Interviewer: A lone tryptophan sits among the strand residues of this site, on a PsbP C-terminal domain-containing protein from Deinococcus.

The target sequence is: MRACRLFFPALLLTMSASAQTLTPFKDAKLPFTVSLPKGWLGVKFEDGASGVSLVSGQKPPATLMRLLFVNKGGMAVTPQQEFQKFEGGIKGGGMTLKQTASREVKYGGVGGLEREYLLSHPKGKVQMRVWYGNGAKNLYSFQLTDSPARYAQASALFSKVLATVKFK

The starting minibinder is: MISREELRRILSSLSFDDSDSAVIIIGVLINELFFASALRKREKKRKKKKKKPTVTYFATDDSKPWITLKELVELVLSQ

Predicted structure:
Amino acid sequence: MRACRLFFPALLLTMSASAQTLTPFKDAKLPFTVSLPKGWLGVKFEDGASGVSLVSGQKPPATLMRLLFVNKGGMAVTPQQEFQKFEGGIKGGGMTLKQTASREVKYGGVGGLEREYLLSHPKGKVQMRVWYGNGAKNLYSFQLTDSPARYAQASALFSKVLATVKFK
Amino acid sequence: MISREELRRILSSLSFDDSDSAVIIIGVLINELFFASALRKREKKRKKKKKKPTVTYFATDDSKPWITLKELVELVLSQ
Repeated sequence: MRACRLFFPALLLTMSASAQTLTPFKDAKLPFTVSLPKGWLGVKFEDGASGVSLVSGQKPPATLMRLLFVNKGGMAVTPQQEFQKFEGGIKGGGMTLKQTASREVKYGGVGGLEREYLLSHPKGKVQMRVWYGNGAKNLYSFQLTDSPARYAQASALFSKVLATVKFK
Repeated sequence: MISREELRRILSSLSFDDSDSAVIIIGVLINELFFASALRKREKKRKKKKKKPTVTYFATDDSKPWITLKELVELVLSQ
């Protein structure tokens, strides 16, 4: 019964660090296709956001990915504005936030802004990688969250996932 | 359904600084409360006019295509 965390922490880092299989994922309701890590668990968030969300399939789950979108409805929306809202929300929520990277980058031919963060809570730290992509009709938000210890490996996997994105 | 207040209580009640367990709970809290709130505020304006969220599931099992947020939290805490 205690095997879930002990079962995977060292074994995942040691045995499967570079061997995660991606499986094609298509849905008529998504404005893109993508390949996602095989064996991961889909998660239903009840926050009203559109997209797909998943966590690593290890026990306990450790890595969170969300690939979200919103129809702009003709509104002028920029990645910079969305990052300001995100950062303000984190600071207003009592966590500290350090931006560790910021870059302009395209995925699937859609340009955007990508930032990485270290977020500190009294109970622990997380690292995040967030891309806001400014499509013709949609704003995209592709997100990774993990511990500092796993982040480099998770970010490399996330790069492989984002490299498969094809917008419709 | 798990509320943001319940998530904060769970995080406060952790008796150890286990970064793995805390990371998932903190990550869920961030996505439910802060990041998704900005997107949710924009979506609420649009839903007032006509739009519904599009939720797409990544299936890990043919019989259960996804888990709820409550199930995720319970899975993390059961360790």

How do they meet?

Designer: The binder's long second helix lies across the target, while a loop and short strand pair with the target's backbone and lead into a third helix. All structures and binding effects here are predictions from computer-built interfaces, not measurements.

Interviewer: The first trial changes the binder's phenylalanine 35 to threonine, threonine 54 to serine and leucine 72 to aspartate. What happens?

Designer: Computed binding goes down sharply, and no reliable pose emerges. Leu72, in the third helix, originally rests against target Val43, Val55 and Pro61. A charge on that greasy patch is plausibly costly, though the other replacements may contribute.

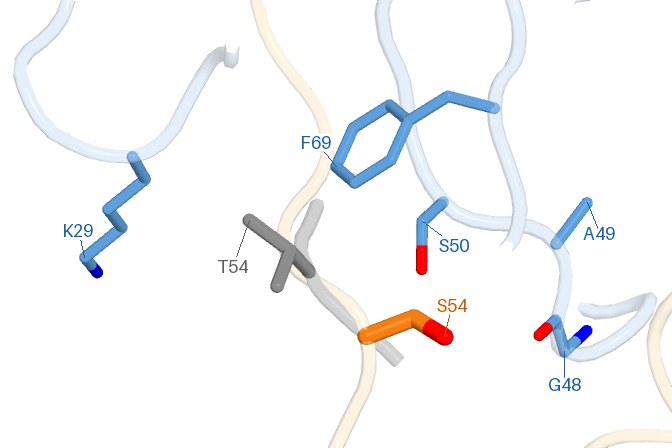
Threonine 54 to serine, overlaid on the earlier pose near target Lys29, Ser50 and Phe69, with the old side chain gray, the new orange and the target blue. Dashes in these pictures mark polar contacts in a single prediction; the description keeps to bonds found in a majority of the models.

Interviewer: What about leucine 11 to phenylalanine, phenylalanine 34 to leucine and arginine 46 to glutamate?

Designer: The prediction is about level, so the start stays. In the first helix, Phe11 keeps leucine's contacts with target His121 and Lys123. In the second, Leu34 reaches target Phe86 and Glu46 hydrogen-bonds to the backbone of target Asn71, without net benefit.

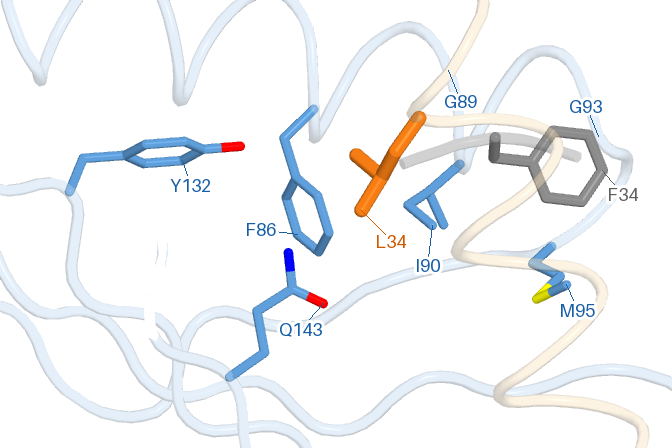
Phenylalanine 34 to leucine, near target Phe86 and Ile90.

Interviewer: And asparagine 31 to leucine with glutamate 32 to serine?

Designer: This pair is predicted to destabilize the complex. In the second helix, Asn31 originally touches target Phe45 and Arg66, while Glu32 has no lasting partner. Leucine may suit the arginine poorly, but the new pose is too uncertain to tell.

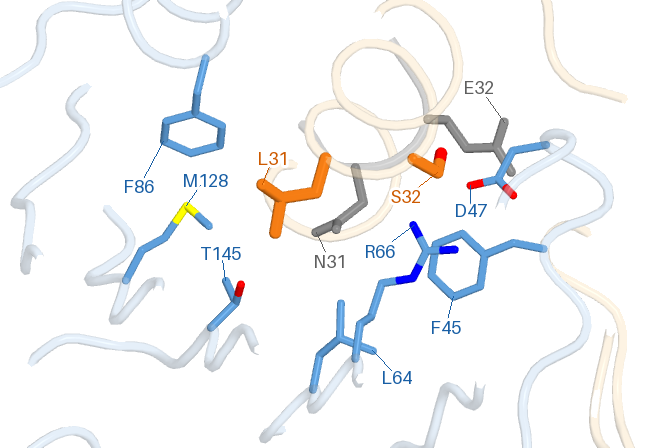
Asparagine 31 to leucine and glutamate 32 to serine, near target Phe45 and Arg66.

Interviewer: How do aspartate 18 to glutamate, isoleucine 26 to lysine and glutamine 79 to methionine fare?

Designer: They come out behind in the prediction, with no dependable pose. Ile26 in the second helix fits against target His121, Gly124 and Val126, where lysine might have to bury its charge. The accompanying loop replacements keep that an inference.

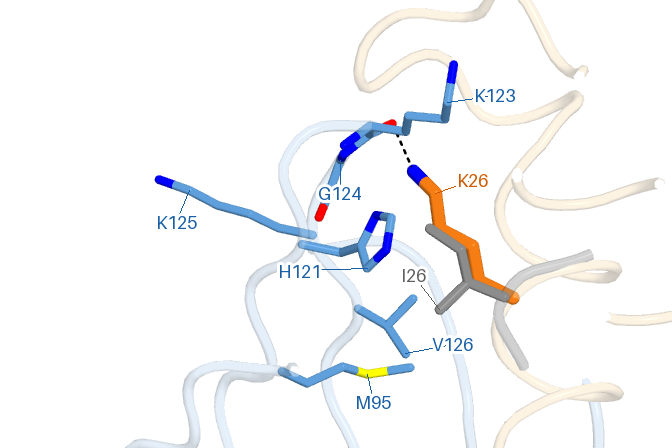
Isoleucine 26 to lysine, near target His121, Gly124 and Val126.

Interviewer: Take leucine 14 to tryptophan, phenylalanine 58 to isoleucine and leucine 69 to methionine.

Designer: The predicted effect is negative, and the binder's placement is unclear. Its loop residue Phe58 originally covers target Phe25, Leu36, Trp40 and Leu54. Smaller isoleucine may fill that hydrophobic patch less well, although nothing isolates it.

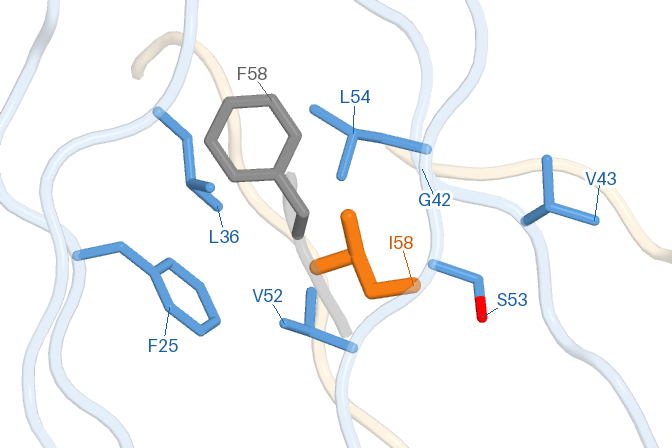
Phenylalanine 58 to isoleucine, near target Phe25, Leu36 and Leu54.

Interviewer: What follows from serine 12 to aspartate, aspartate 18 to serine and asparagine 31 to aspartate?

Designer: Computed binding hardly moves, and none is kept. Binder Asp12 gains a backbone hydrogen bond to target Lys123, while position 31 loses target Phe45 and Arg66. Those contacts seem dispensable here, unless the gain masks their loss.

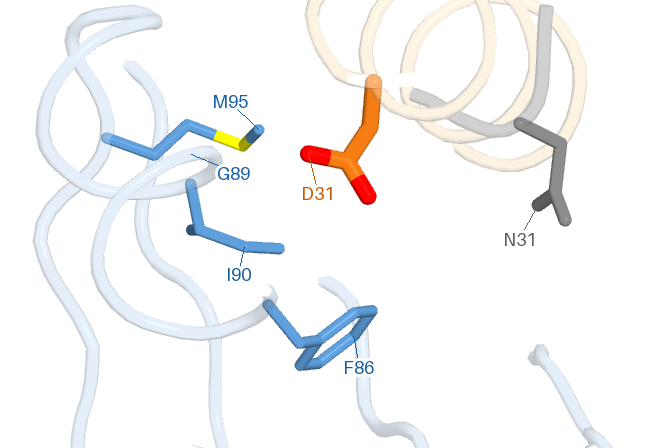
Asparagine 31 to aspartate, with the old binder overlaid on the new pose near target Phe86 and Ile90.

Interviewer: And aspartate 18 to glycine, phenylalanine 35 to tyrosine and arginine 42 to serine?

Designer: The prediction is essentially a tie, so these are dropped. Loop residue Gly18 bonds backbone to backbone with target Lys123, but binder Tyr35 finds no steady partner and binder Asn31 leaves target Phe45.

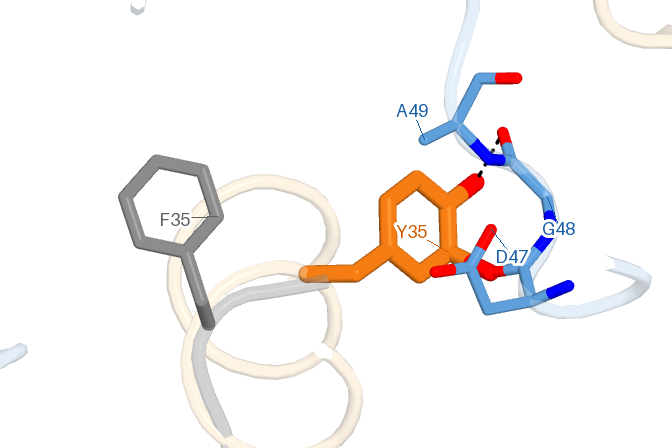
Phenylalanine 35 to tyrosine, with the old binder overlaid on the new pose near target Asp47, Gly48 and Ala49.

Interviewer: Suppose phenylalanine 35 to tyrosine comes with glutamate 32 to proline.

Designer: Predicted binding is about the same, and neither stays. Binder Tyr35 now hydrogen-bonds to target Asp47 and touches Ala49, while binder Glu43 loses target Val70. Proline tends to strain a helix, which might offset any gain.

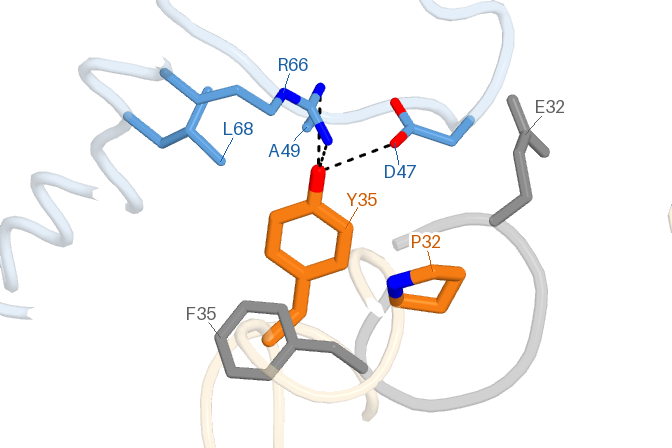
Phenylalanine 35 to tyrosine and glutamate 32 to proline, with the old binder overlaid on the new pose near target Asp47 and Ala49.

Interviewer: What about leucine 14 to isoleucine and arginine 40 to phenylalanine?

Designer: The predicted effect is neutral, leaving the start in place. Position 14 keeps its backbone hydrogen bond to target Lys123, which needs no particular side chain. Position 40 trades a hydrogen bond with target Asp47's backbone for contact with neighboring Gly48.

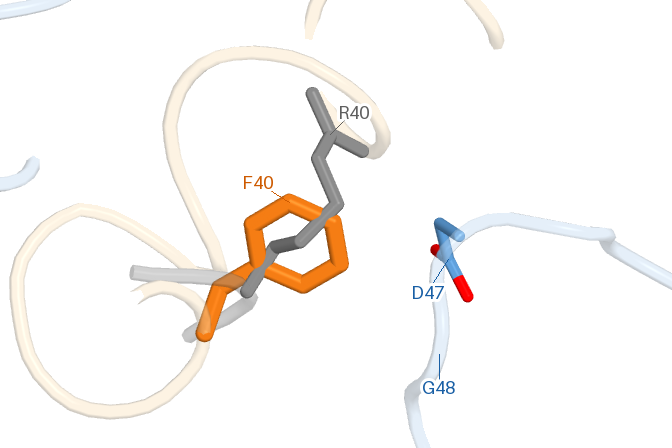
Arginine 40 to phenylalanine, near target Asp47 and Gly48.

Interviewer: How about leucine 11 to methionine, isoleucine 67 to valine and valine 76 to alanine?

Designer: This trial scores below the start in the prediction and yields no trustworthy pose. Ile67, in the binder's strand, pairs with the backbone of target Gly42 and Lys44. Valine could do likewise, so the contacts leave the loss unexplained.

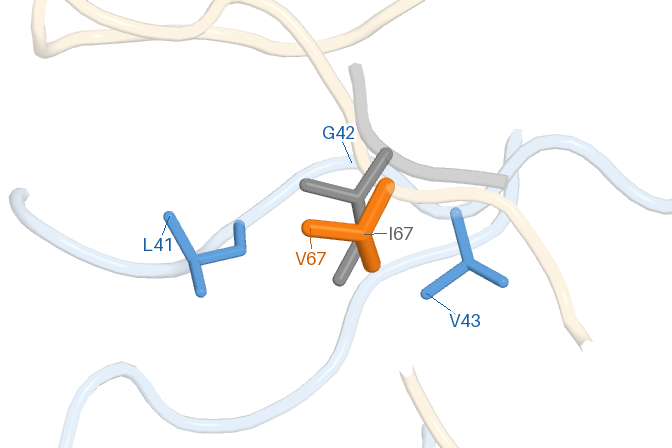
Isoleucine 67 to valine, near target Leu41, Gly42 and Val43.

Interviewer: And leucine 14 to histidine with lysine 64 to tyrosine?

Designer: Computed binding goes up greatly, making this the best design so far. Loop residue Lys64 has no steady partner, whereas Tyr64 nestles against target Phe25, Pro37, Trp40 and Leu54 and hydrogen-bonds to the backbone of Leu36 and Pro37. A ring tipped with a hydroxyl suits a hydrophobic patch edged by exposed backbone.

Binder His14 simply keeps the bond to target Lys123, so tyrosine is the likelier cause, though it isn't tested alone. The pose also shifts: binder Phe58 leaves target Phe25, and binder Phe35 reaches target Leu68.

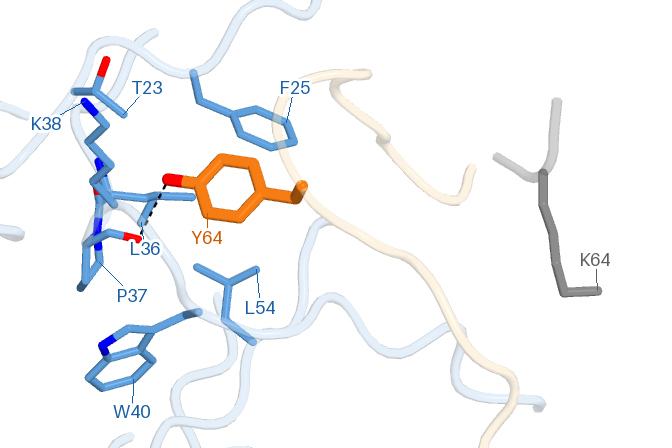
Lysine 64 to tyrosine, with the old binder overlaid on the new pose near target Phe25, Pro37 and Trp40.

Interviewer: On that design, what do aspartate 61 to glycine and isoleucine 67 to valine do?

Designer: They are predicted to destabilize the complex. Loop residue Asp61 lies against target Phe25 and Lys26, bonding to the latter's backbone, while glycine only grazes that area. Binder Val67 keeps the strand pairing but loses target Leu41. Either loss could matter.

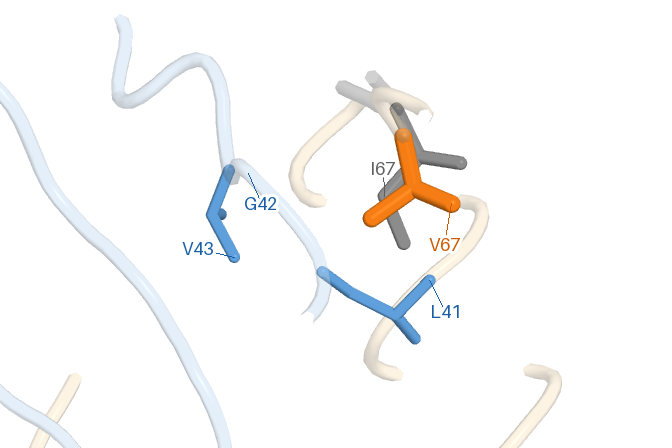
Isoleucine 67 to valine, beside target Leu41, Gly42 and Val43.

Interviewer: What of serine 12 to glutamate and valine 23 to serine?

Designer: They draw level in the prediction and aren't kept. In the second helix, Ser23 gives up contact with target Val126 and Asp146 but hydrogen-bonds to target Lys125's backbone. Binder Glu12 adds a backbone bond to target Lys123. Polar gains may balance the lost packing.

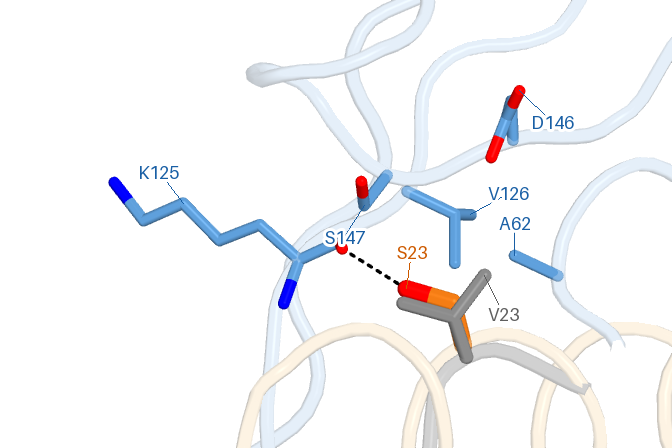
Valine 23 to serine, near target Lys125, Val126 and Ser147.

Interviewer: And aspartate 61 to leucine with tryptophan 66 to threonine?

Designer: Computed binding falls below that of the best design so far. Binder Leu61 touches target Phe25 and Val52 but lacks the hydrogen bond to Lys26. In the binder's strand, Thr66 loses tryptophan's reach to target Phe25 and Val43. Both plausibly loosen this region.

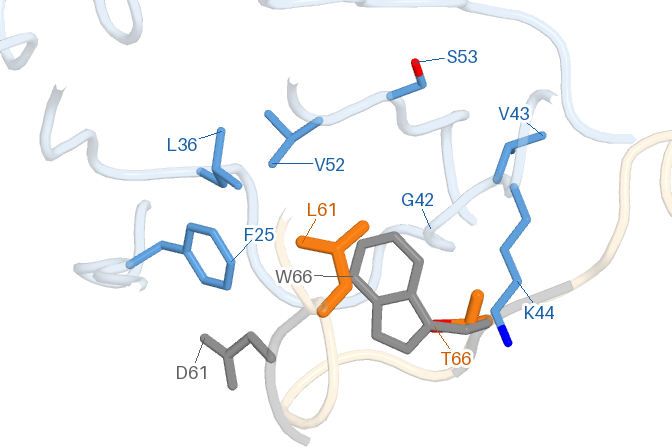
Tryptophan 66 to threonine and aspartate 61 to leucine, near target Phe25, Val43 and Val52.

Interviewer: Consider isoleucine 30 to alanine, phenylalanine 58 to asparagine and glutamine 79 to glutamate.

Designer: The predicted effect is positive, and all three carry forward. In the second helix, Ile30 touches target Phe86, Ile90, Met95, Leu119 and Met128. Alanine keeps only Met128, but binder Leu33 now meets target Phe86, Gly89 and Ile90, suggesting the helix resettles. Binder Asn58 adds a hydrogen bond to target Phe45's backbone, and position 79 stays against target Pro60. The credit can't be divided.

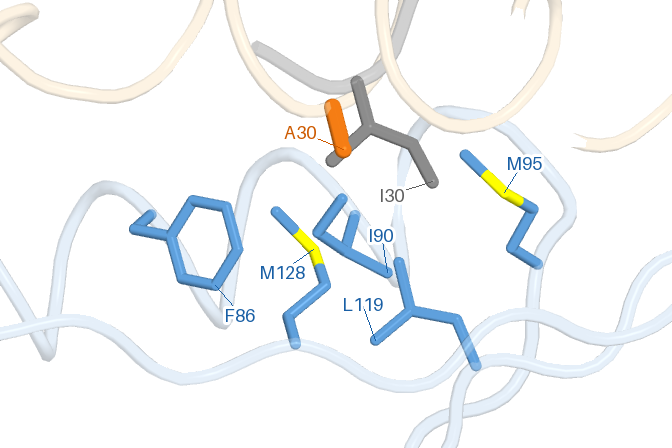
Isoleucine 30 to alanine, near target Phe86, Ile90 and Met128.

Interviewer: What about phenylalanine 34 to alanine and threonine 54 to serine?

Designer: Together they are predicted to stabilize the complex, and both stay. Binder Ala34 keeps target Phe86, loses Met128, Val130 and Gln143, and gains Ile90. Binder Arg8 and Leu33 reach target Gly93, and binder Leu29 meets target Met95. Less bulk may let the helix seat differently. Loop residue Ser54 only brushes target Val70 and Asn71, though it may contribute.

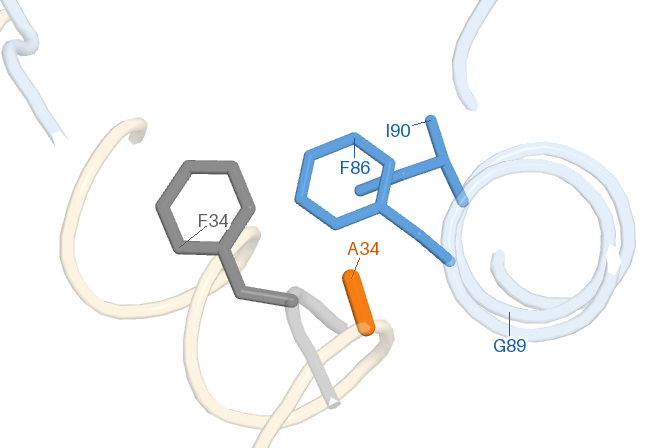
Phenylalanine 34 to alanine, with the old binder overlaid on the new pose near target Phe86, Gly89 and Ile90.

Interviewer: Which design is best overall?

Designer: That one, with predicted binding far above the start and a confidently modelled interface. It carries His14, Ala30, Ala34, Ser54, Asn58, Tyr64 and Glu79.

Its sequence is: MISREELRRILSSHSFDDSDSAVIIIGVLANELAFASALRKREKKRKKKKKKPSVTYNATDDSYPWITLKELVELVLSE

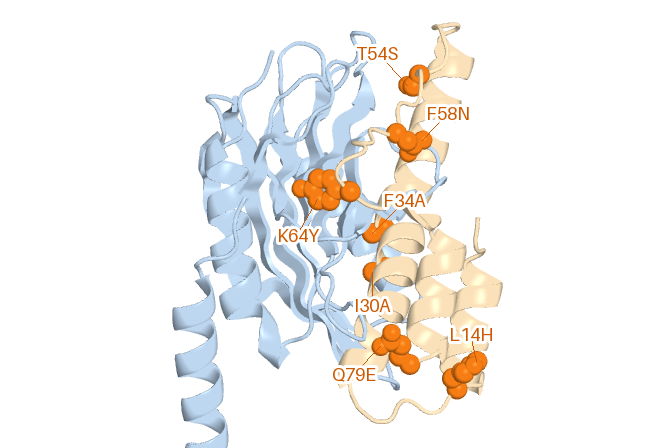
The whole final complex, with the target pale blue, the binder pale orange and side chains that differ from the start as orange spheres.

Interviewer: So what does this target want from a binder?

Designer: The predictions favor tyrosine at binder position 64, against the target's Phe25 and Trp40 patch. Nearby, they favor aspartate at 61 for its hydrogen bond, broad tryptophan at 66, and isoleucine at 67 in a strand paired with target Gly42 and Lys44. On the second helix, they favor small residues at 30 and 34, facing the target's Phe86 and Ile90 region.

They lean against charges at the binder's hydrophobic positions 26 and 72, and against trimming 66 or 67. Extra hydrogen bonds toward target Lys123 bring no clear predicted gain. Because every trial combines replacements, each preference for a single position remains an inference.